# Side-chain replacements in a minibinder against a hydrogenase maturation protease

The target is a hydrogenase maturation protease from Magnetospirillum.

Target sequence: MIHLICLGNPCHGDDGFGGAVFERLSQVAWPPDVRLFDANAEGGAVPLFQGCSRAVMIDVLPPGAGLPGQVLRLTDYPDDPQGAAAGGGAGILATVRRTIDPLPEIEVIGAVAVACMPFRPGLSPLLSAAVGTVAAMLMREFASNG

Starting binder sequence: DPPELDAFVSPLDGELHLVLKLKKVEVYIPISDLRKQPLVFTAEGYTLFVSLKGDIVKIIFISKKGEIFTHIEPVKDLEQR

A model of the two together, with the target as the first chain:
Amino acid sequence: MIHLICLGNPCHGDDGFGGAVFERLSQVAWPPDVRLFDANAEGGAVPLFQGCSRAVMIDVLPPGAGLPGQVLRLTDYPDDPQGAAAGGGAGILATVRRTIDPLPEIEVIGAVAVACMPFRPGLSPLLSAAVGTVAAMLMREFASNG
Amino acid sequence: DPPELDAFVSPLDGELHLVLKLKKVEVYIPISDLRKQPLVFTAEGYTLFVSLKGDIVKIIFISKKGEIFTHIEPVKDLEQR
């Protein structure tokens, strides 16, 4: 069982990235061993890491992780005990590693946020383009006949 | 020691992307972006300079100590058939 877990808050510009990926992926007919989740609609991300052997977390990445809009796949997300209290993707994974047993194999796929965060719904143009790239990556790897 | 790099070109969302796998990270770069300008960024503690001139990809890695490593490949050698 593979869980595709989209994180994001649609009220905060590029923080809507995971939700936009979810919307693009919700139109796909996934195989029975792949489940797609919107963590915001589920009321939290941590429990969604249960009942799977693989979990892919889809989220915006902090500025400075790369160039703005750059798509990254991270296969060994480090523990960040100093960041665990801050929330966000790193804090979620720190909590998952401490509380979920058995622990699935975890990957992160995301796009680097623009440093400026305007207060309006909608993604920056760079992150909007990255939605298509990430959706295509996930469909190619996990859809039944990609 | 030169970094272990795996590089290939993959079609995603209707366009070609250069995919760079360096240690625990994969970076996805649209070829169209490289045709416009070189890119400079940090990954896995290296500064990477990635350029496309004609059909030749050039990747320069600079370590924290200033060691320089270079990888040069034609795009067609990185494409899948």

All structures and changes in binding described here are computational predictions, not laboratory measurements.

## Trial 1: Lys24Asn

Lys24Asn leaves predicted binding essentially unchanged, so the starting design remains the template, the best design so far. This binder loop residue gives up a salt bridge to target Asp76 but adds a hydrogen bond to target Thr75, whose backbone it still holds. The salt bridge appears dispensable.

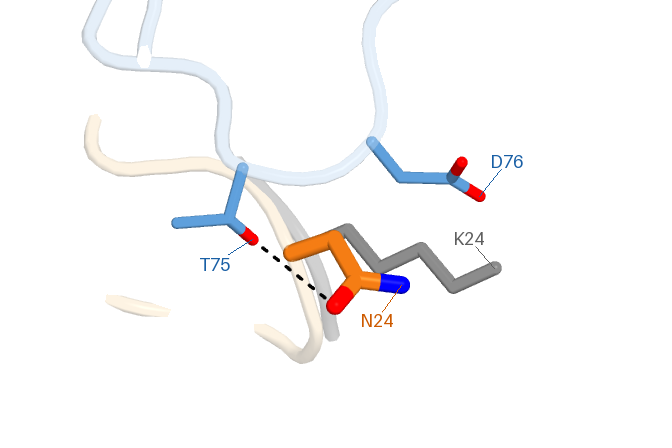
Lys24Asn beside target Thr75 and Asp76, with the old side chain gray, the new one orange and target residues blue. These views use one predicted model apiece and draw its polar contacts as dashes; the text counts only contacts that most of the models share.

## Trial 2: Ser10Ile

Ser10Ile is predicted to stabilize the complex and enters the template. On the binder's first strand, a hydrogen bond to target Arg140 gives way to packing against that residue. Arginine has a hydrocarbon stem beneath its charged tip, and covering it may be worth more than a hydrogen bond that competes with water.

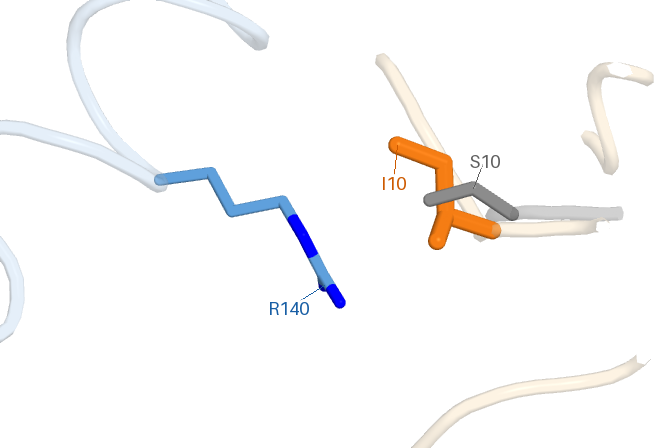
Ser10Ile beside target Arg140.

## Trial 3: Pro11Phe/Lys24Asp/Tyr28Glu/Leu39Met

These replacements come out far behind in the prediction, with no reliable binding arrangement. Tyr28Glu puts a charge where the binder's ring lay against nonpolar target Val71 and Met137, while Lys24Asp brings an acid near target Asp76. Either could be costly, but neither is tested alone.

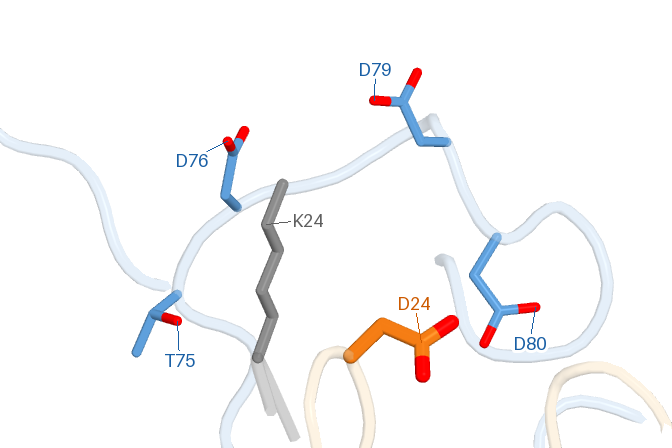
Lys24Asp laid onto the template's pose, near target Thr75, Asp76, Asp79 and Asp80.

## Trial 4: Glu26Leu/Val27Ile/Leu39Phe/Val40Ala

This combination is computed to be unfavorable. On the binder's third strand, Leu26 keeps the backbone pairing with target Arg73, and Ile27 still meets target Gln70 and Leu72. Binder Phe39 likewise stays against target Leu67. The unchanged partners leave the loss unexplained, though removing an acid beside an arginine may contribute.

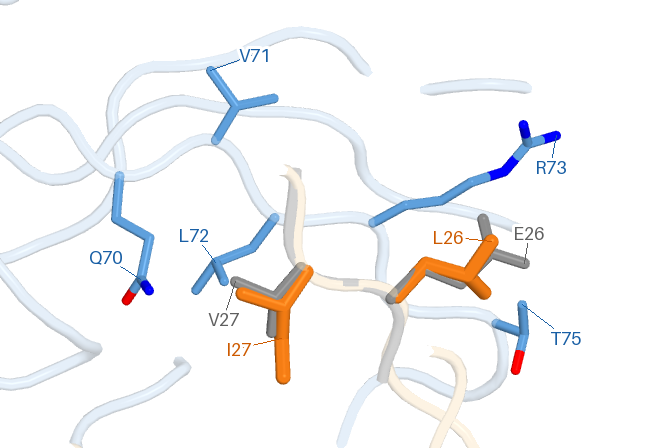
Glu26Leu and Val27Ile along target Gln70 to Arg73.

## Trial 5: Leu12Trp/Asp13Gln

Leu12Trp/Asp13Gln is predicted to destabilize the complex severely, leaving the binder's placement uncertain. In the template, Leu12 rests against Ala136 and Met137 of a target helix, and Asp13 against target Gly132. Tryptophan may fit this surface poorly, although its effect cannot be separated from the glutamine's.

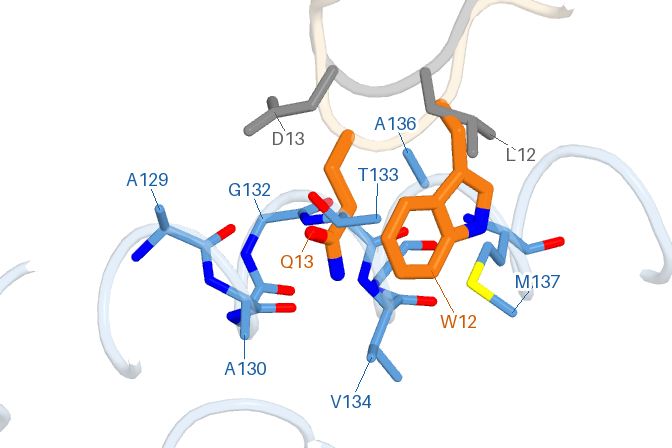
Leu12Trp and Asp13Gln laid onto the template's pose, near target Gly132, Thr133, Ala136 and Met137.

## Trial 6: Ala7Gln/Lys24Asn

Ala7Gln/Lys24Asn comes out ahead in the prediction, and both replacements are carried forward. Binder Asn24 keeps the backbone pairing with target Thr75 and touches target Asp76 without a salt bridge, while binder Val25 gains contact with target Leu72. Position 7 has no lasting target contact before or after. Since Lys24Asn alone was neutral on the starting design, the gain may involve an indirect effect of Gln7 or the combination with Ile10.

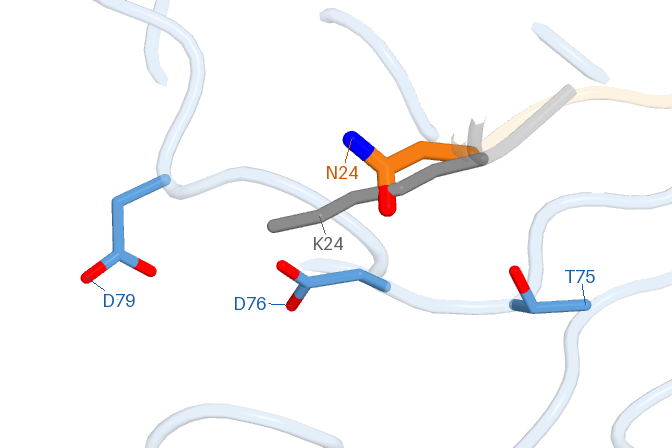
Lys24Asn near target Thr75, Asp76 and Asp79.

## Trial 7: Glu4Lys/Ser63Asp

The prediction barely moves with Glu4Lys/Ser63Asp, and the template stands. Neither binder position, one in a loop and one in the sixth strand, engages the target consistently, which may explain why the altered charges matter little.

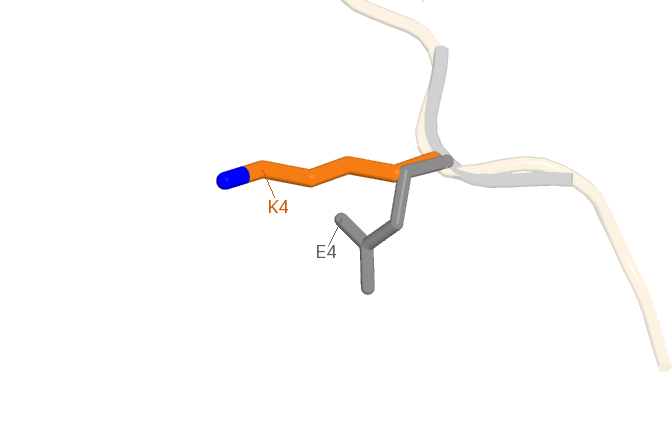
Glu4Lys, with no target residue close enough to be drawn.

## Trial 8: Leu12Val/Tyr28Leu

This pair is computed to be strongly unfavorable and yields no dependable pose. Binder Leu12 and Tyr28 both touch target Met137 in the template, and both replacements are smaller. Nonpolar character alone therefore seems insufficient; reach and shape probably matter at one or both positions.

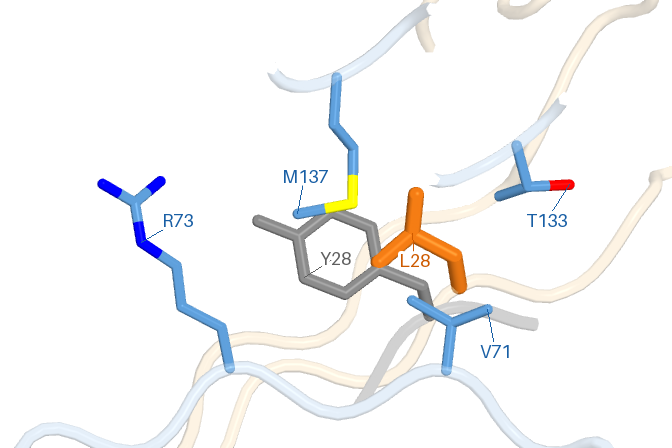
Tyr28Leu near target Val71, Arg73, Thr133 and Met137.

## Trial 9: Val9Arg/Asn24Lys/Ser63Asp/Glu79Lys

With these replacements the binder falls behind in the prediction. The restored Lys24 pairs with the backbone of target Thr75 but loses contact with target Asp76 instead of recovering the salt bridge. Binder His17 also loses its hydrogen bond to target Thr133. The other replaced positions make no regular target contact, and the cause remains unresolved.

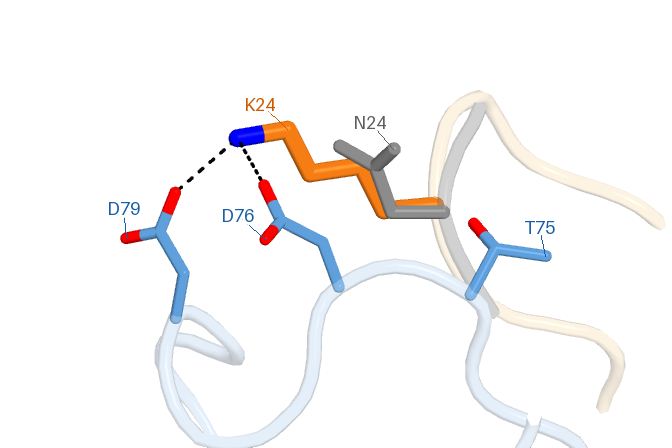
Asn24Lys near target Thr75, Asp76 and Asp79.

## Trial 10: Asn24Arg/Leu39Ile

Asn24Arg/Leu39Ile is predicted to destabilize the complex. Binder Arg24 adds a backbone hydrogen bond to target Thr75 but forms no salt bridge with target Asp76. On the fourth strand, Ile39 only grazes target Leu67, and binder Val25 separates from target Leu72. Looser nonpolar packing is a plausible cause.

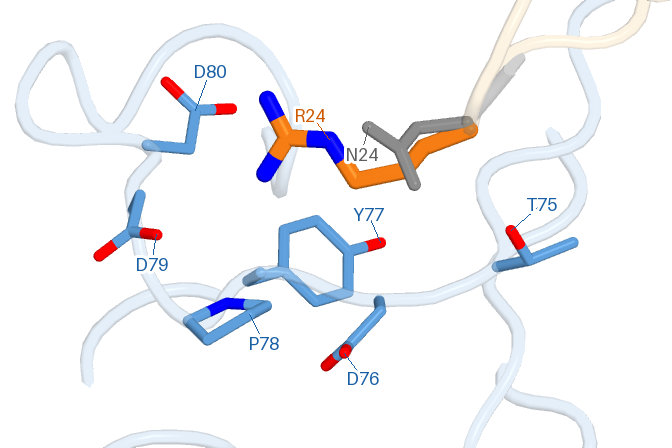
Asn24Arg beside target Thr75 to Asp80.

## Trial 11: Glu4Lys

Alone, Glu4Lys makes no appreciable difference to predicted binding and is not kept. Neither side chain settles against the target. Read with trial 7, this suggests that Ser63Asp is also close to neutral.

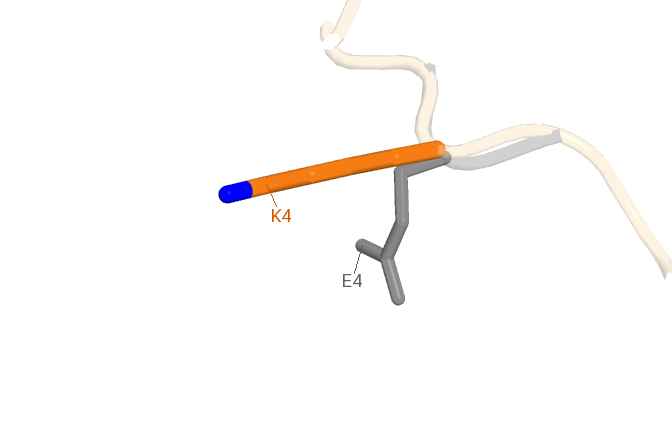
Glu4Lys, with no target residue within drawing range.

## Trial 12: Phe49His/Ile68Ala/Pro74Ser/Glu79Met

This set is computed to be favorable and becomes part of the template. The replacements lie in the binder's fifth and seventh strands and second helix, all without sustained target contact. A salt bridge between binder Asp13 and target Arg24 actually disappears. The contacts do not explain the gain, which may arise within the binder's own fold and cannot be credited to one replacement.

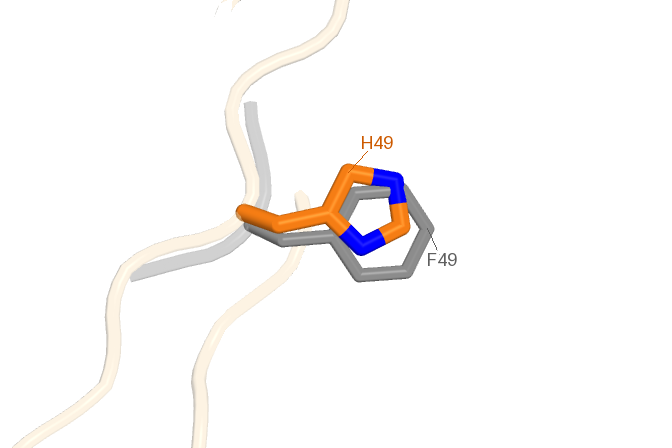
Phe49His, with no target residue near enough to show.

## Trial 13: Glu26Asp/Val40Trp

Glu26Asp/Val40Trp comes out behind in the prediction. Binder Asp26 preserves the charge, backbone pairing and contact with target Arg73, while Trp40, like valine, scarcely reaches target Leu67. The contacts offer no explanation, although aspartate is generally less suited to strands than glutamate.

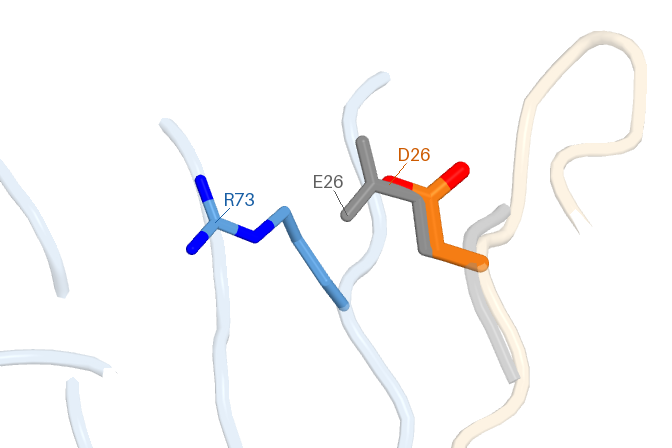
Glu26Asp beside target Arg73.

## Trial 14: Val25Phe/Glu26Gly/Phe41Ser/Lys64Leu

A large destabilization is predicted for this combination. Binder Phe25 still meets target Leu72 and Leu74, but Gly26 retains only the backbone pairing with target Arg73, and Ser41 abandons target Leu67. Position 64 stays off the interface. Lost side-chain packing and glycine's flexibility probably outweigh the return of the salt bridge from binder Asp13 to target Arg24.

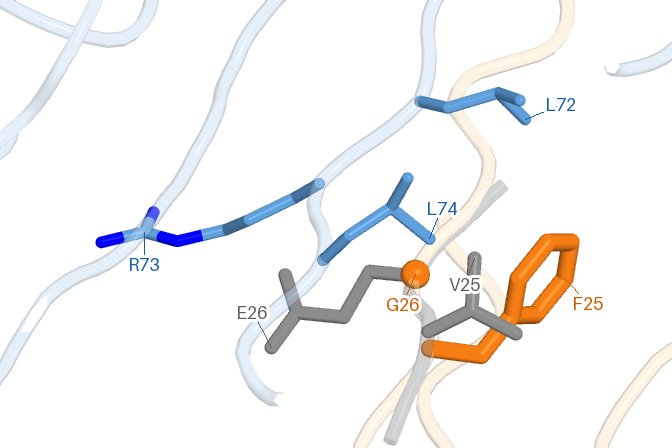
Val25Phe and Glu26Gly beside target Leu72, Arg73 and Leu74.

## Trial 15: Ile10Met/Leu12Tyr/Asn24Arg/Val27Leu

The computed effect of these replacements is unfavorable. Binder Met10 and Arg24 keep their predecessors' partners, and Tyr12 extends its contacts to target Thr133. However, Leu27 loses target Gln70, and binder Val25 loses target Leu72. A poorer fit along the paired strands may offset the gains, which include a hydrogen bond from binder Tyr28 to target Gln70 and the Asp13 salt bridge.

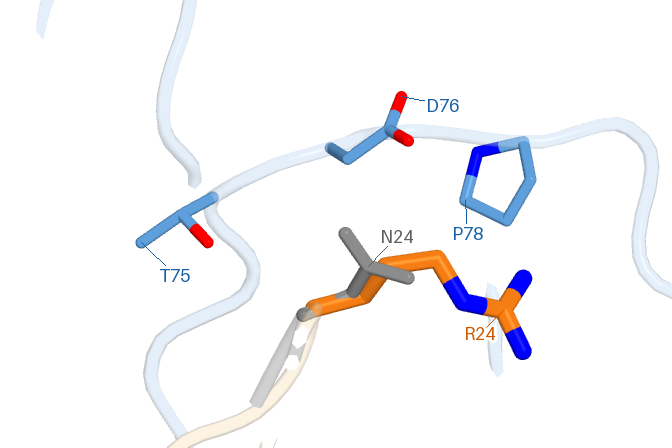
Asn24Arg near target Thr75, Asp76 and Pro78.

## Trial 16: Leu12Met

Leu12Met by itself comes out far behind in the prediction. Methionine still touches target Ala136 and Met137, but binder His17 no longer lies against target Thr133. Such a large loss from a conservative replacement suggests that leucine's particular shape seats this part of the binder on the target helix.

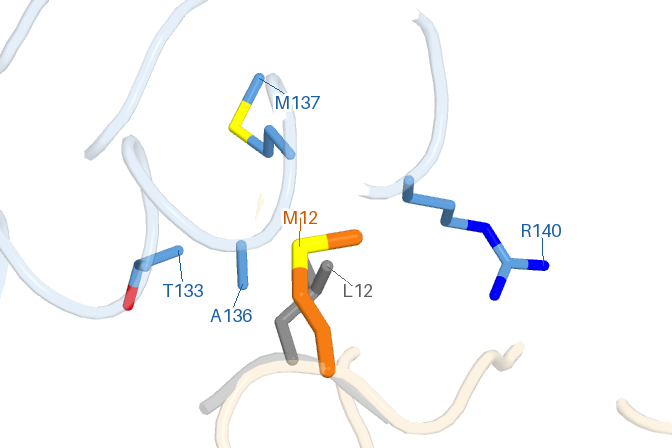
Leu12Met near target Thr133, Ala136, Met137 and Arg140.

## Trial 17: Leu39Met/Phe41Tyr

Leu39Met/Phe41Tyr is predicted to destabilize the complex. Both binder positions leave target Leu67: Met39 merely brushes target Gln70, and Tyr41 lies against target Leu72. Uncovering Leu67 is the likely cost, and regaining the salt bridge from binder Asp13 to target Arg24 does not make up for it.

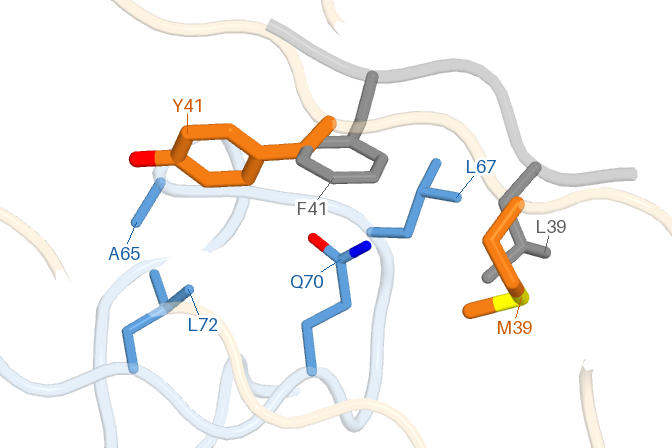
Phe41Tyr and Leu39Met near target Leu67, Gln70 and Leu72.

## Trial 18: Ile10Trp/Leu12Phe/His17Glu/Phe41Leu

This combination is computed to be highly unfavorable, and no trustworthy complex emerges. It replaces the binder side chains facing Thr133, Ala136, Met137 and Arg140 of the target helix, along with the ring against target Leu67. The loss of Leu12 could be enough, but the individual effects are unknown.

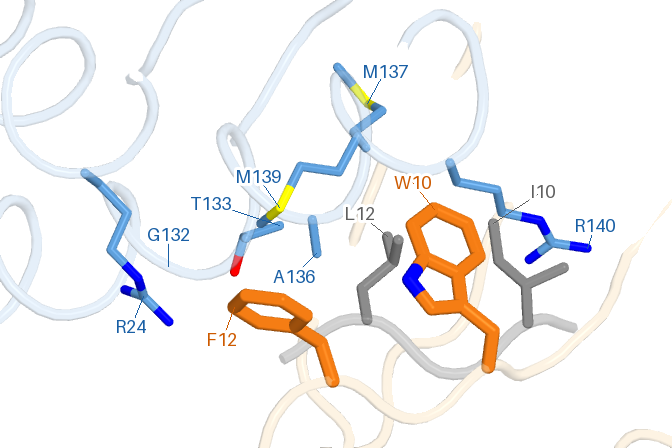
Leu12Phe and Ile10Trp near target Thr133, Ala136, Met137 and Arg140.

## Trial 19: Leu12Trp/Asp13Asn/Val40Ala/Phe41Ile

These replacements fall far behind in the prediction, again without a well-defined pose. As in trial 5, tryptophan replaces binder Leu12 and the neighboring acid is neutralized. Isoleucine also removes the ring that covered target Leu67, so either end of the interface could be responsible.

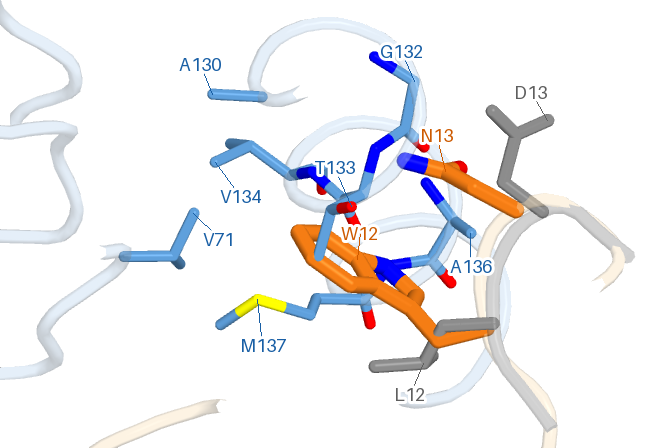
Leu12Trp and Asp13Asn laid onto the template's pose, near target Gly132, Thr133, Ala136 and Met137.

## The final design and the target's preferences

The best design is the template from trial 12, Ala7Gln/Ser10Ile/Lys24Asn/Phe49His/Ile68Ala/Pro74Ser/Glu79Met. It comes out far ahead of the starting design in the prediction, and its interface is modelled with confidence.

Final binder sequence: DPPELDQFVIPLDGELHLVLKLKNVEVYIPISDLRKQPLVFTAEGYTLHVSLKGDIVKIIFISKKGEAFTHIESVKDLMQR

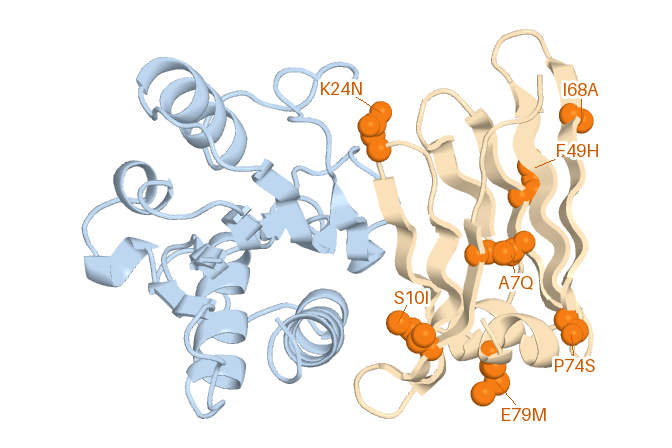
The final complex, with the target pale blue, the binder pale orange and side chains that differ from the start as orange spheres.

The predictions favor a binder whose residues 24 to 28 pair with the target backbone from Val71 to Thr75. Neutral Asn24 suffices beside target Asp76. Compact Val25 and Val27 cover target Leu72 and its neighbors, Glu26 lies against target Arg73, and aromatic Tyr28 spans target Val71 and Met137. Nonpolar Leu39 and Phe41 shield target Leu67. Because positions 25 to 28, 39 and 41 change only in combinations, their individual preferences are tentative.

Against the target helix, the predictions favor Ile10 over serine beside target Arg140, and retain His17 at target Thr133 and Asp13 at target Gly132. The clearest preference is for binder Leu12 against target Ala136 and Met137, since every variant lacking it falls behind. The predictions argue against altering that leucine, shrinking or charging Tyr28, uncovering target Leu67, or giving up close packing to gain a salt bridge.